# Reshaping a nanobody's interface with an archaeal SCP2 domain

The target was an SCP2 domain-containing protein from a Euryarchaeota archaeon, and the binder was a nanobody. Every structure and effect described here was computed by modelling, not measured.

Target sequence: MGSIADLLDELCPEIEAQLKPNLHGIFGGVIRGYLPQAWAFKTETETVTLDVNTEGSVSLRSGGSPNPDVLVKGSFDALSAALSIRNPTNVPAGSIKATPLTSKGNMAFQFLRNRFGL

Starting nanobody: QVQLQESGGGLVQAGGSLRLSCAASGTLGGNSVMGWYRQAPGKEREFVATITRDGRANYADSVKGRFTISRDNAKNTVYLQMNSLKPEDTAVYYCAVLVPGSERGKFFSIYWGQGTQVTVSS

The predicted pose of the binder on its target:
Amino acid sequence: MGSIADLLDELCPEIEAQLKPNLHGIFGGVIRGYLPQAWAFKTETETVTLDVNTEGSVSLRSGGSPNPDVLVKGSFDALSAALSIRNPTNVPAGSIKATPLTSKGNMAFQFLRNRFGL
Amino acid sequence: QVQLQESGGGLVQAGGSLRLSCAASGTLGGNSVMGWYRQAPGKEREFVATITRDGRANYADSVKGRFTISRDNAKNTVYLQMNSLKPEDTAVYYCAVLVPGSERGKFFSIYWGQGTQVTVSS
């Protein structure tokens, strides 16, 4: 069984490519108001946190965050399928639960919902 | 897909007022942010103002106290009330909207209007 961190590595450059160019645009102040972000991904055996800093850079760390903005729970198999997606309809309803835990987590929740097909 | 249409530009004397409108077609999400920027001839585009769906506004220092941004969420329309206009406010004014989560695989999308001319004469 692999680590969810290896699968989450694929998300990091995707997020950076969308955020960094726009931090200097007319909506840069709005985008910065949603940063930093911490997204906790929890399986039956591990938690991995994806952090987005105020400059739009993304990093992964093992373990949880004391104050995540979004919690994503699912089995390793469900999260692996969702993160490996080439298929738009892909993940059975209810197999992954994403919960925004802060107000700024709501924007990230929308991206994660669309990315995972929730 | 969001399309934006600005209106309300024109010629006005210094000290006068104009109100710009921008109507969005299509669906805006609950976290959309609407805004205005402007571009004078020979200058780069300049941020003017933004407003969140719940009404939180931000302004460039050059327009604070003179311009007011507002939005009507039922009409998907953003307004810019411009008072005490100066010749240096002369520019094409563009509407824009940031829409989080509008397309699969995207964190957000940004849509741009075609612009409306504002000319402030001395």

Residues are numbered sequentially along each chain, not by an antibody scheme. In the starting model, the binder's Val33, Thr50, Ala96, Leu98 and Ile110 gathered around the target's loop residue Phe27, while framework Tyr37 and Trp112 rested on target Ile26. The rest of CDR3 reached the target's helices, with Phe107 and Phe108 sharing target Leu19. Each step below altered the running best, initially this design.

## The Phe27 loop and neighbouring helices

Step 1 made the replacement A96R in CDR3, where alanine had packed against target Phe27. The variant was predicted to bind worse and was dropped. Arginine touched both Ile26 and Phe27 of the target, and contacts appeared elsewhere too, so lost packing did not explain the result. Placing a long, charged side chain among these hydrophobic residues may have cost more than it returned.

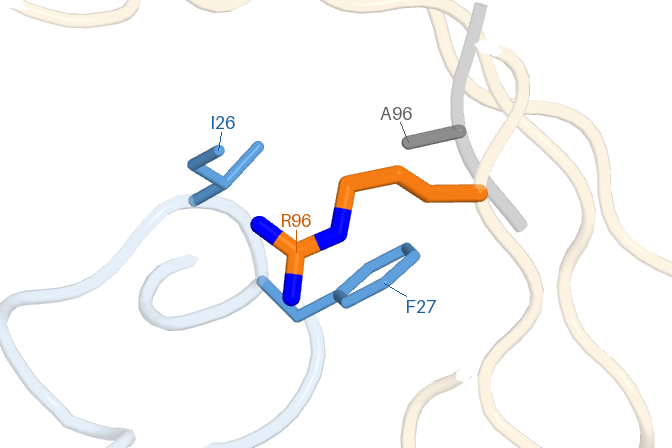
A96R beside target Ile26 and Phe27, with the old side chain gray, the new one orange and target residues blue. The close-ups each come from a single predicted structure, whose polar contacts are dashed; the text goes by what most predictions agree on, which may be fewer bonds.

Step 2 tried F107P. The phenylalanine had packed against target Gln18, Leu19, Trp39, Met107 and Phe111, and its backbone hydrogen-bonded to Gln18. The replacement hurt predicted binding, and the model could not place the binder reliably. Proline probably filled too little of this pocket, and it also restricts the backbone and lacks an amide hydrogen.

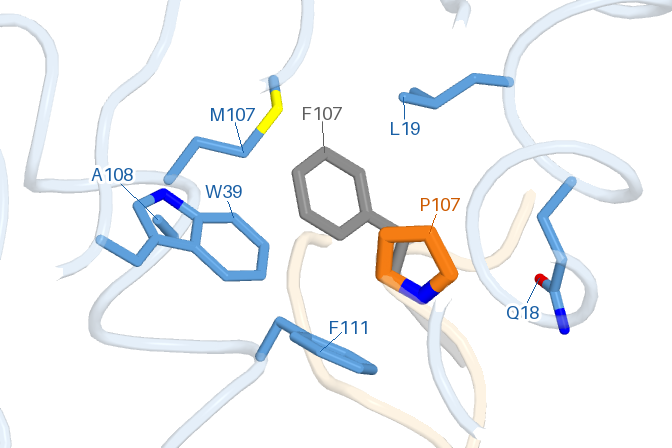
F107P among target Gln18, Leu19, Trp39, Met107 and Phe111.

Step 3 combined G35K, R56G and P100I. Gly35 in CDR1 had grazed target Phe27, Arg56 in CDR2 had no consistent contact, and Pro100 in CDR3 lay against target Met107. Predicted binding improved, and all three were carried forward. Lys35 packed on Phe27 and hydrogen-bonded to the backbone of target Ile26, while Ile100 reached target Tyr34 as well as Met107. Gly56 made no steady contact, and binder Thr50 lost touch with Phe27. The new bond and wider hydrophobic coverage were both plausible contributors, but no replacement was tested alone.

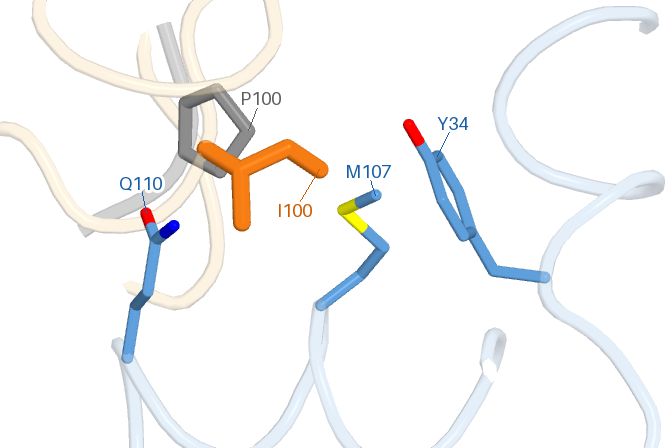
P100I beside target Tyr34, Met107 and Gln110.

## CDR3 along the Gln18 helix

Step 4 introduced F108R, replacing a ring that lay against target Asn22 and Ile31. In the prediction, this variant ranked far below the running best. No dependable pose emerged, so its contacts were unknown. A flexible, charged side chain was probably a poor substitute for a flat, nonpolar one next to Ile31.

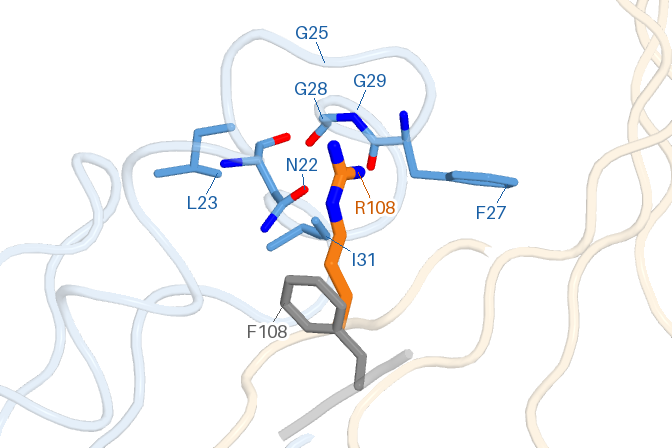
F108R laid onto the earlier design's pose, near target Asn22, Leu23, Phe27 and Ile31.

Step 5 combined N31D, E103I and F107Y. Asn31 and Glu103 had only brushed target Tyr34 and Asn114, respectively, while Phe107 sat in its pocket. The variant was expected to bind much worse and was set aside. Yet Asp31 gained a hydrogen bond to Tyr34, Ile103 still brushed Asn114, and Tyr107 kept the pocket contacts and added target Met107. These contacts offered no explanation for the loss.

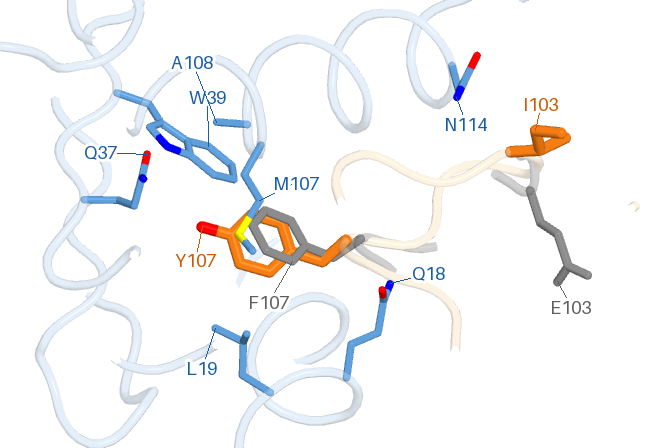
F107Y and E103I with target Gln18, Leu19, Trp39, Met107 and Asn114.

Step 6 made V97T, F107S and F108Y. Val97 had scarcely met target Phe27, whereas the two phenylalanines covered the target's surface around Leu19 and Ile31. The combination badly hurt predicted binding and left the pose uncertain. Each replacement added a hydroxyl, and serine also removed much of the bulk at 107. Weaker hydrophobic packing was a likely cause, though the blame could not be divided.

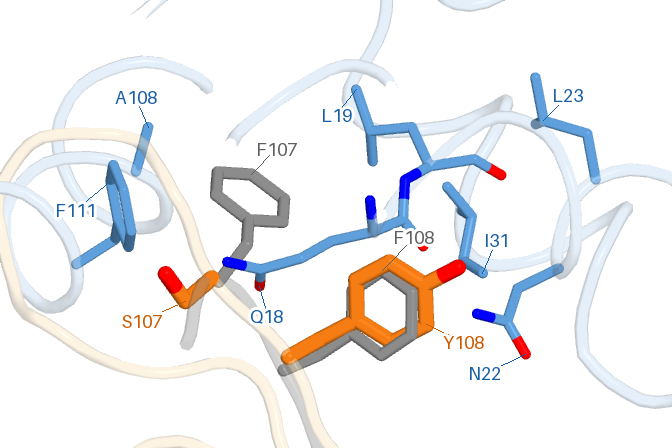
F107S and F108Y laid onto the earlier design's pose, near target Gln18, Leu19, Asn22, Ile31 and Phe111.

Step 7 tested F107Y alone, changing the ring that touched target Gln18, Leu19, Trp39 and Phe111. Modelled binding was impaired, though less than in step 5. This time tyrosine kept Gln18 and Phe111 but lost Leu19 and Trp39, and binder Leu98 came away from target Ile31. The pocket seemed to accommodate the extra hydroxyl poorly, whether because of its size or its polarity.

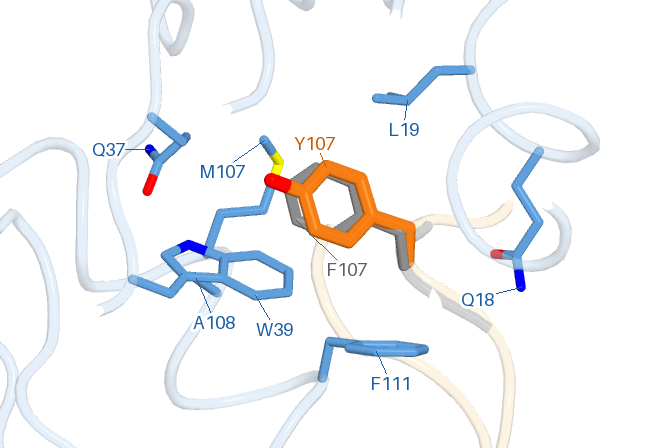
F107Y among target Gln18, Leu19, Gln37, Trp39 and Phe111.

Step 8 replaced the same pocket-filling phenylalanine through F107L. The variant was predicted to rank above the running best and took its place. Leucine preserved the packing and the backbone bond to target Gln18, and also reached target Ile15. Its branched, nonpolar tip probably fitted the pocket more closely than a rigid ring. Aromaticity was evidently not required here.

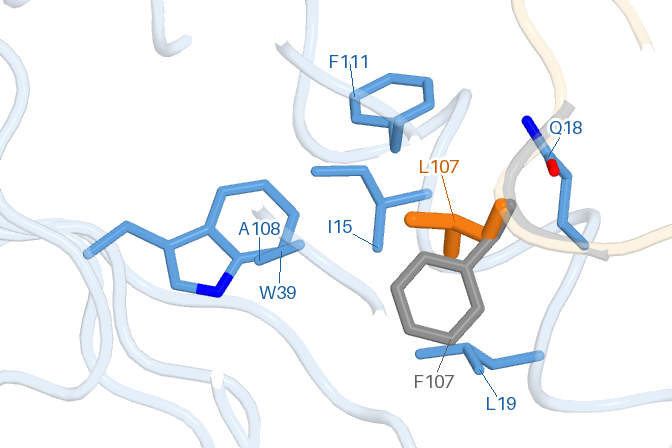
F107L among target Ile15, Gln18, Leu19, Trp39 and Phe111.

## CDR3 between Gln18 and Asn114

Step 9 combined I100L, G101R and G105R. Ile100 had packed on target Tyr34, Met107 and Gln110, while the backbones of Gly101 and Gly105 bonded to target Asn114 and Gln18, respectively. The variant was predicted to bind worse and was discarded. Leu100 retained only Tyr34, and Arg101 traded the Asn114 bond for packing on Gln110. Arg105 kept its backbone bond and formed a salt bridge with target Glu14, but also approached the like-charged target Arg115. Lost contacts and repulsion may together have outweighed the salt bridge.

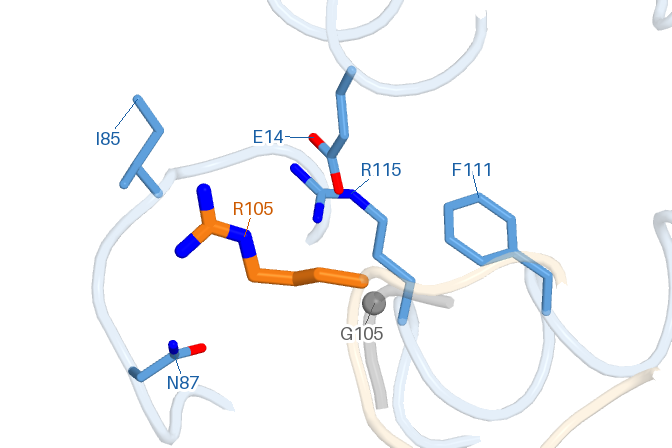
G105R near target Glu14, Ile85, Phe111 and Arg115.

Step 10 made K106R, where lysine had only grazed target Gln18 and Phe111. This helped predicted binding, and the variant became the running best. Arginine packed against Gln18. Elsewhere, binder Leu98 gained target Val30, and binder Arg104 bonded to the backbone of target Leu118, although it also neared target Arg113. Ile100 lost its contact with target Gln110, and Gly101 its bond to target Asn114. The broad guanidinium group may have offered Gln18 a better surface and helped the loop settle differently.

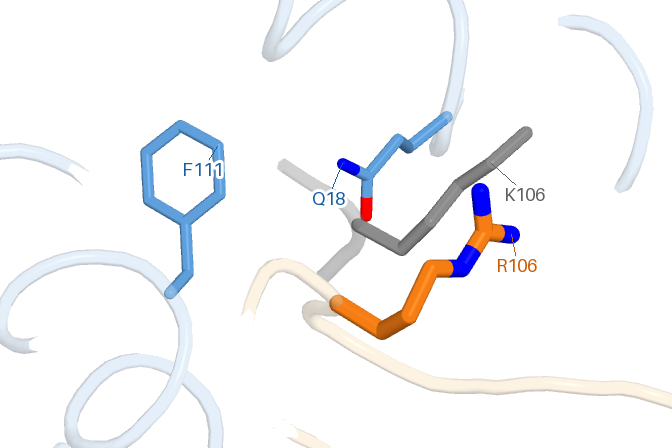
K106R beside target Gln18 and Phe111.

Step 11 tried R106I, exchanging the arginine that now rested on target Gln18. Computed binding was severely impaired. The pose shifted, leaving isoleucine in only faint contact with target Leu112. Binder Arg104 lost its bond to target Leu118, and Gly105 lost a backbone bond to target Gln110. A short, branched side chain apparently could not support the loop as arginine had.

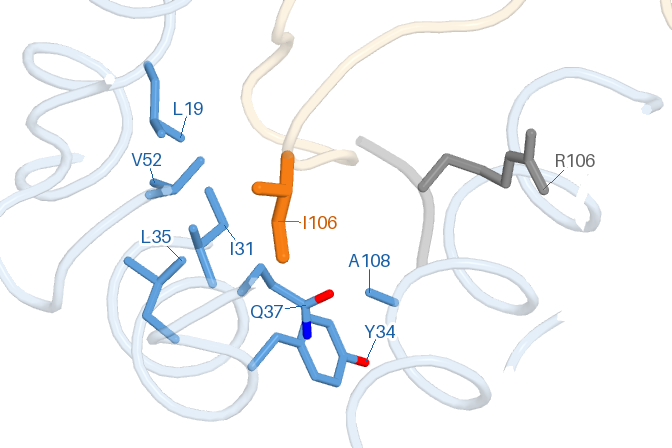
R106I with the old binder laid onto the new pose, near target Leu19, Ile31, Tyr34 and Leu35.

Step 12 combined N31I, R104P and R106K. Asn31 had lightly touched target Tyr34, Arg104 had bonded to target Asn114 and Leu118, and Arg106 had packed on target Gln18. The prediction placed this variant far below the running best. The binder moved, and none of the new residues held a steady contact. Returning to lysine undid step 10, and proline could not supply Arg104's side-chain hydrogen bonding, so both may have contributed.

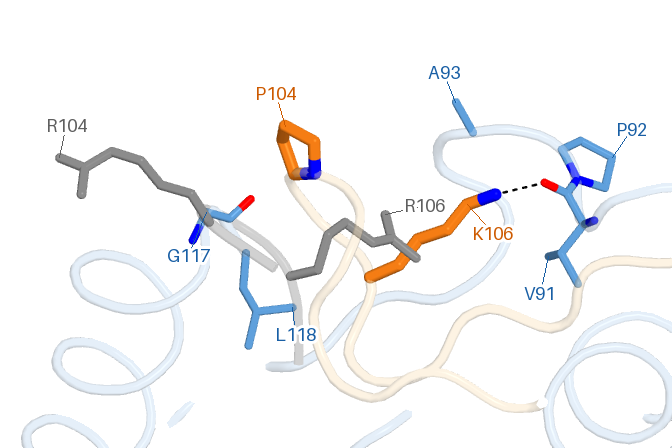
R104P and R106K with the old binder laid onto the new pose, near target Val91, Pro92, Gly117 and Leu118.

## Around Phe27 and the tip of CDR3

Step 13 introduced I110A at a residue that spanned target Asn22 and Phe27. The variant was expected to bind worse and was not kept. Alanine still touched Phe27 but no longer reached Asn22, and binder Val33 also lost Phe27. Isoleucine's bulk probably helped hold together the cluster around that ring.

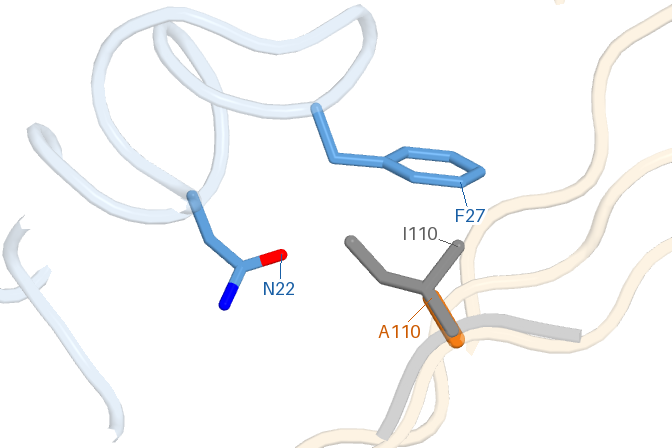
I110A beside target Asn22 and Phe27.

Step 14 made V33R, A96T and G105D. Val33 had packed on target Phe27 and Val30, Ala96 on Phe27, and Gly105 had made backbone bonds to target Gln18 and Gln110. Together the replacements greatly hurt predicted binding, and the model found no trustworthy pose. Charge and polarity beside Phe27 could have been responsible, as could a side chain at 105.

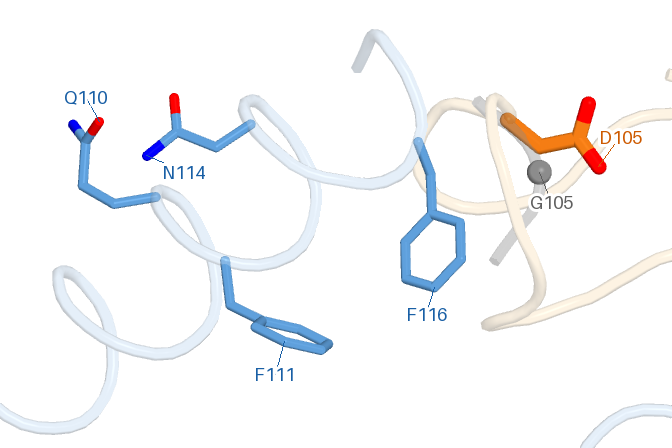
G105D near target Gln110, Phe111, Asn114 and Phe116.

Step 15 changed that glycine alone through G105L, at the site of the two backbone bonds. Predicted binding was weaker. Leucine kept the bond to target Gln18 and packed on target Arg115, but the Gln110 bond disappeared. Despite new hydrogen bonds elsewhere, binder Arg104 lost target Leu118 and Leu98 lost target Ile31. Glycine's small size and flexibility probably let the loop lie close to the target.

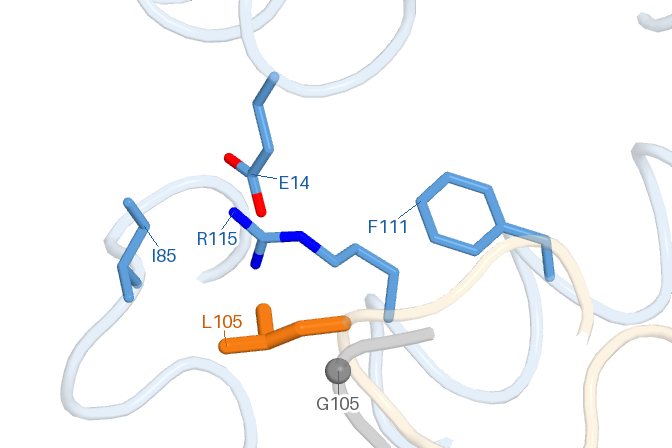
G105L with the old binder laid onto the new pose, near target Glu14, Ile85, Phe111 and Arg115.

Step 16 combined R104E, G105S and L107I. Arg104 had bonded to target Asn114 and Leu118, Gly105 to target Gln18 and Gln110, and Leu107 had filled the pocket beside target Trp39. The variant was predicted to rank far below the running best. In a shifted pose, Glu104 only skimmed Asn114, Ser105 kept just the Gln18 bond, and Ile107 missed Trp39 and target Ala108. Binder Arg106 also left Gln18. Several small disruptions along one loop may have added up.

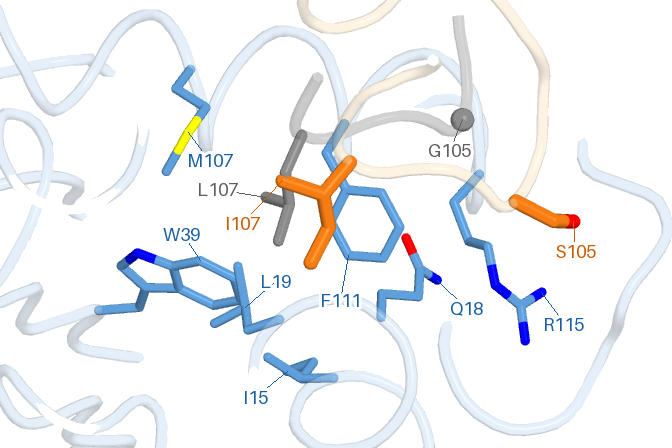
L107I and G105S near target Ile15, Gln18, Leu19, Trp39, Phe111 and Arg115.

## The resulting interface

The best design overall came from step 10 and carried G35K, R56G, P100I, K106R and F107L. It was predicted to bind far better than the start, with a confidently modelled interface.

Final nanobody: QVQLQESGGGLVQAGGSLRLSCAASGTLGGNSVMKWYRQAPGKEREFVATITRDGGANYADSVKGRFTISRDNAKNTVYLQMNSLKPEDTAVYYCAVLVIGSERGRLFSIYWGQGTQVTVSS

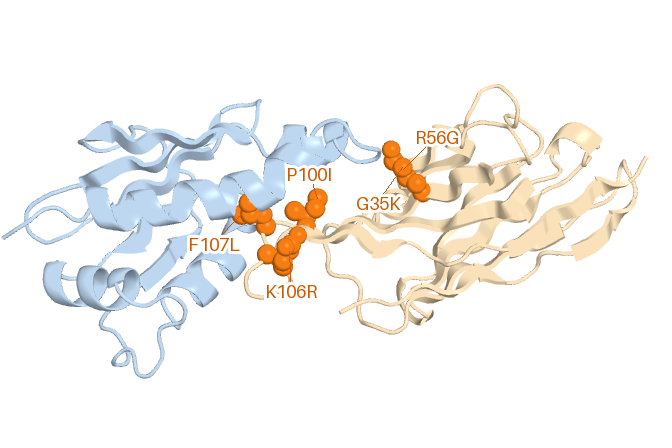
The final complex, with the target pale blue, the binder pale orange and side chains that differ from the start shown as orange spheres.

The predictions favored a largely nonpolar cradle for the target's Ile26, Phe27, Val30 and Ile31, built from binder Val33, Tyr37, Ala96, Leu98, Phe108, Ile110 and Trp112. They disfavored arginine at 96 or 108 and alanine at 110. Lys35, bonding to the target's backbone, and Ile100, covering target Tyr34 and Met107, belonged to a favored set, although their separate worth remained unknown.

In the target pocket around Leu19, Trp39 and Phe111, the predictions preferred leucine at binder position 107 to phenylalanine, and both to tyrosine or proline. Next to it they favored arginine at 106 against target Gln18, and glycine at 105 for close backbone bonding. Arg104, reaching target Asn114 and Leu118, also looked worth keeping, though it was only replaced in combinations. The changes to avoid were those that crowded this loop or put polar groups into its hydrophobic contacts, even when they offered an extra bond.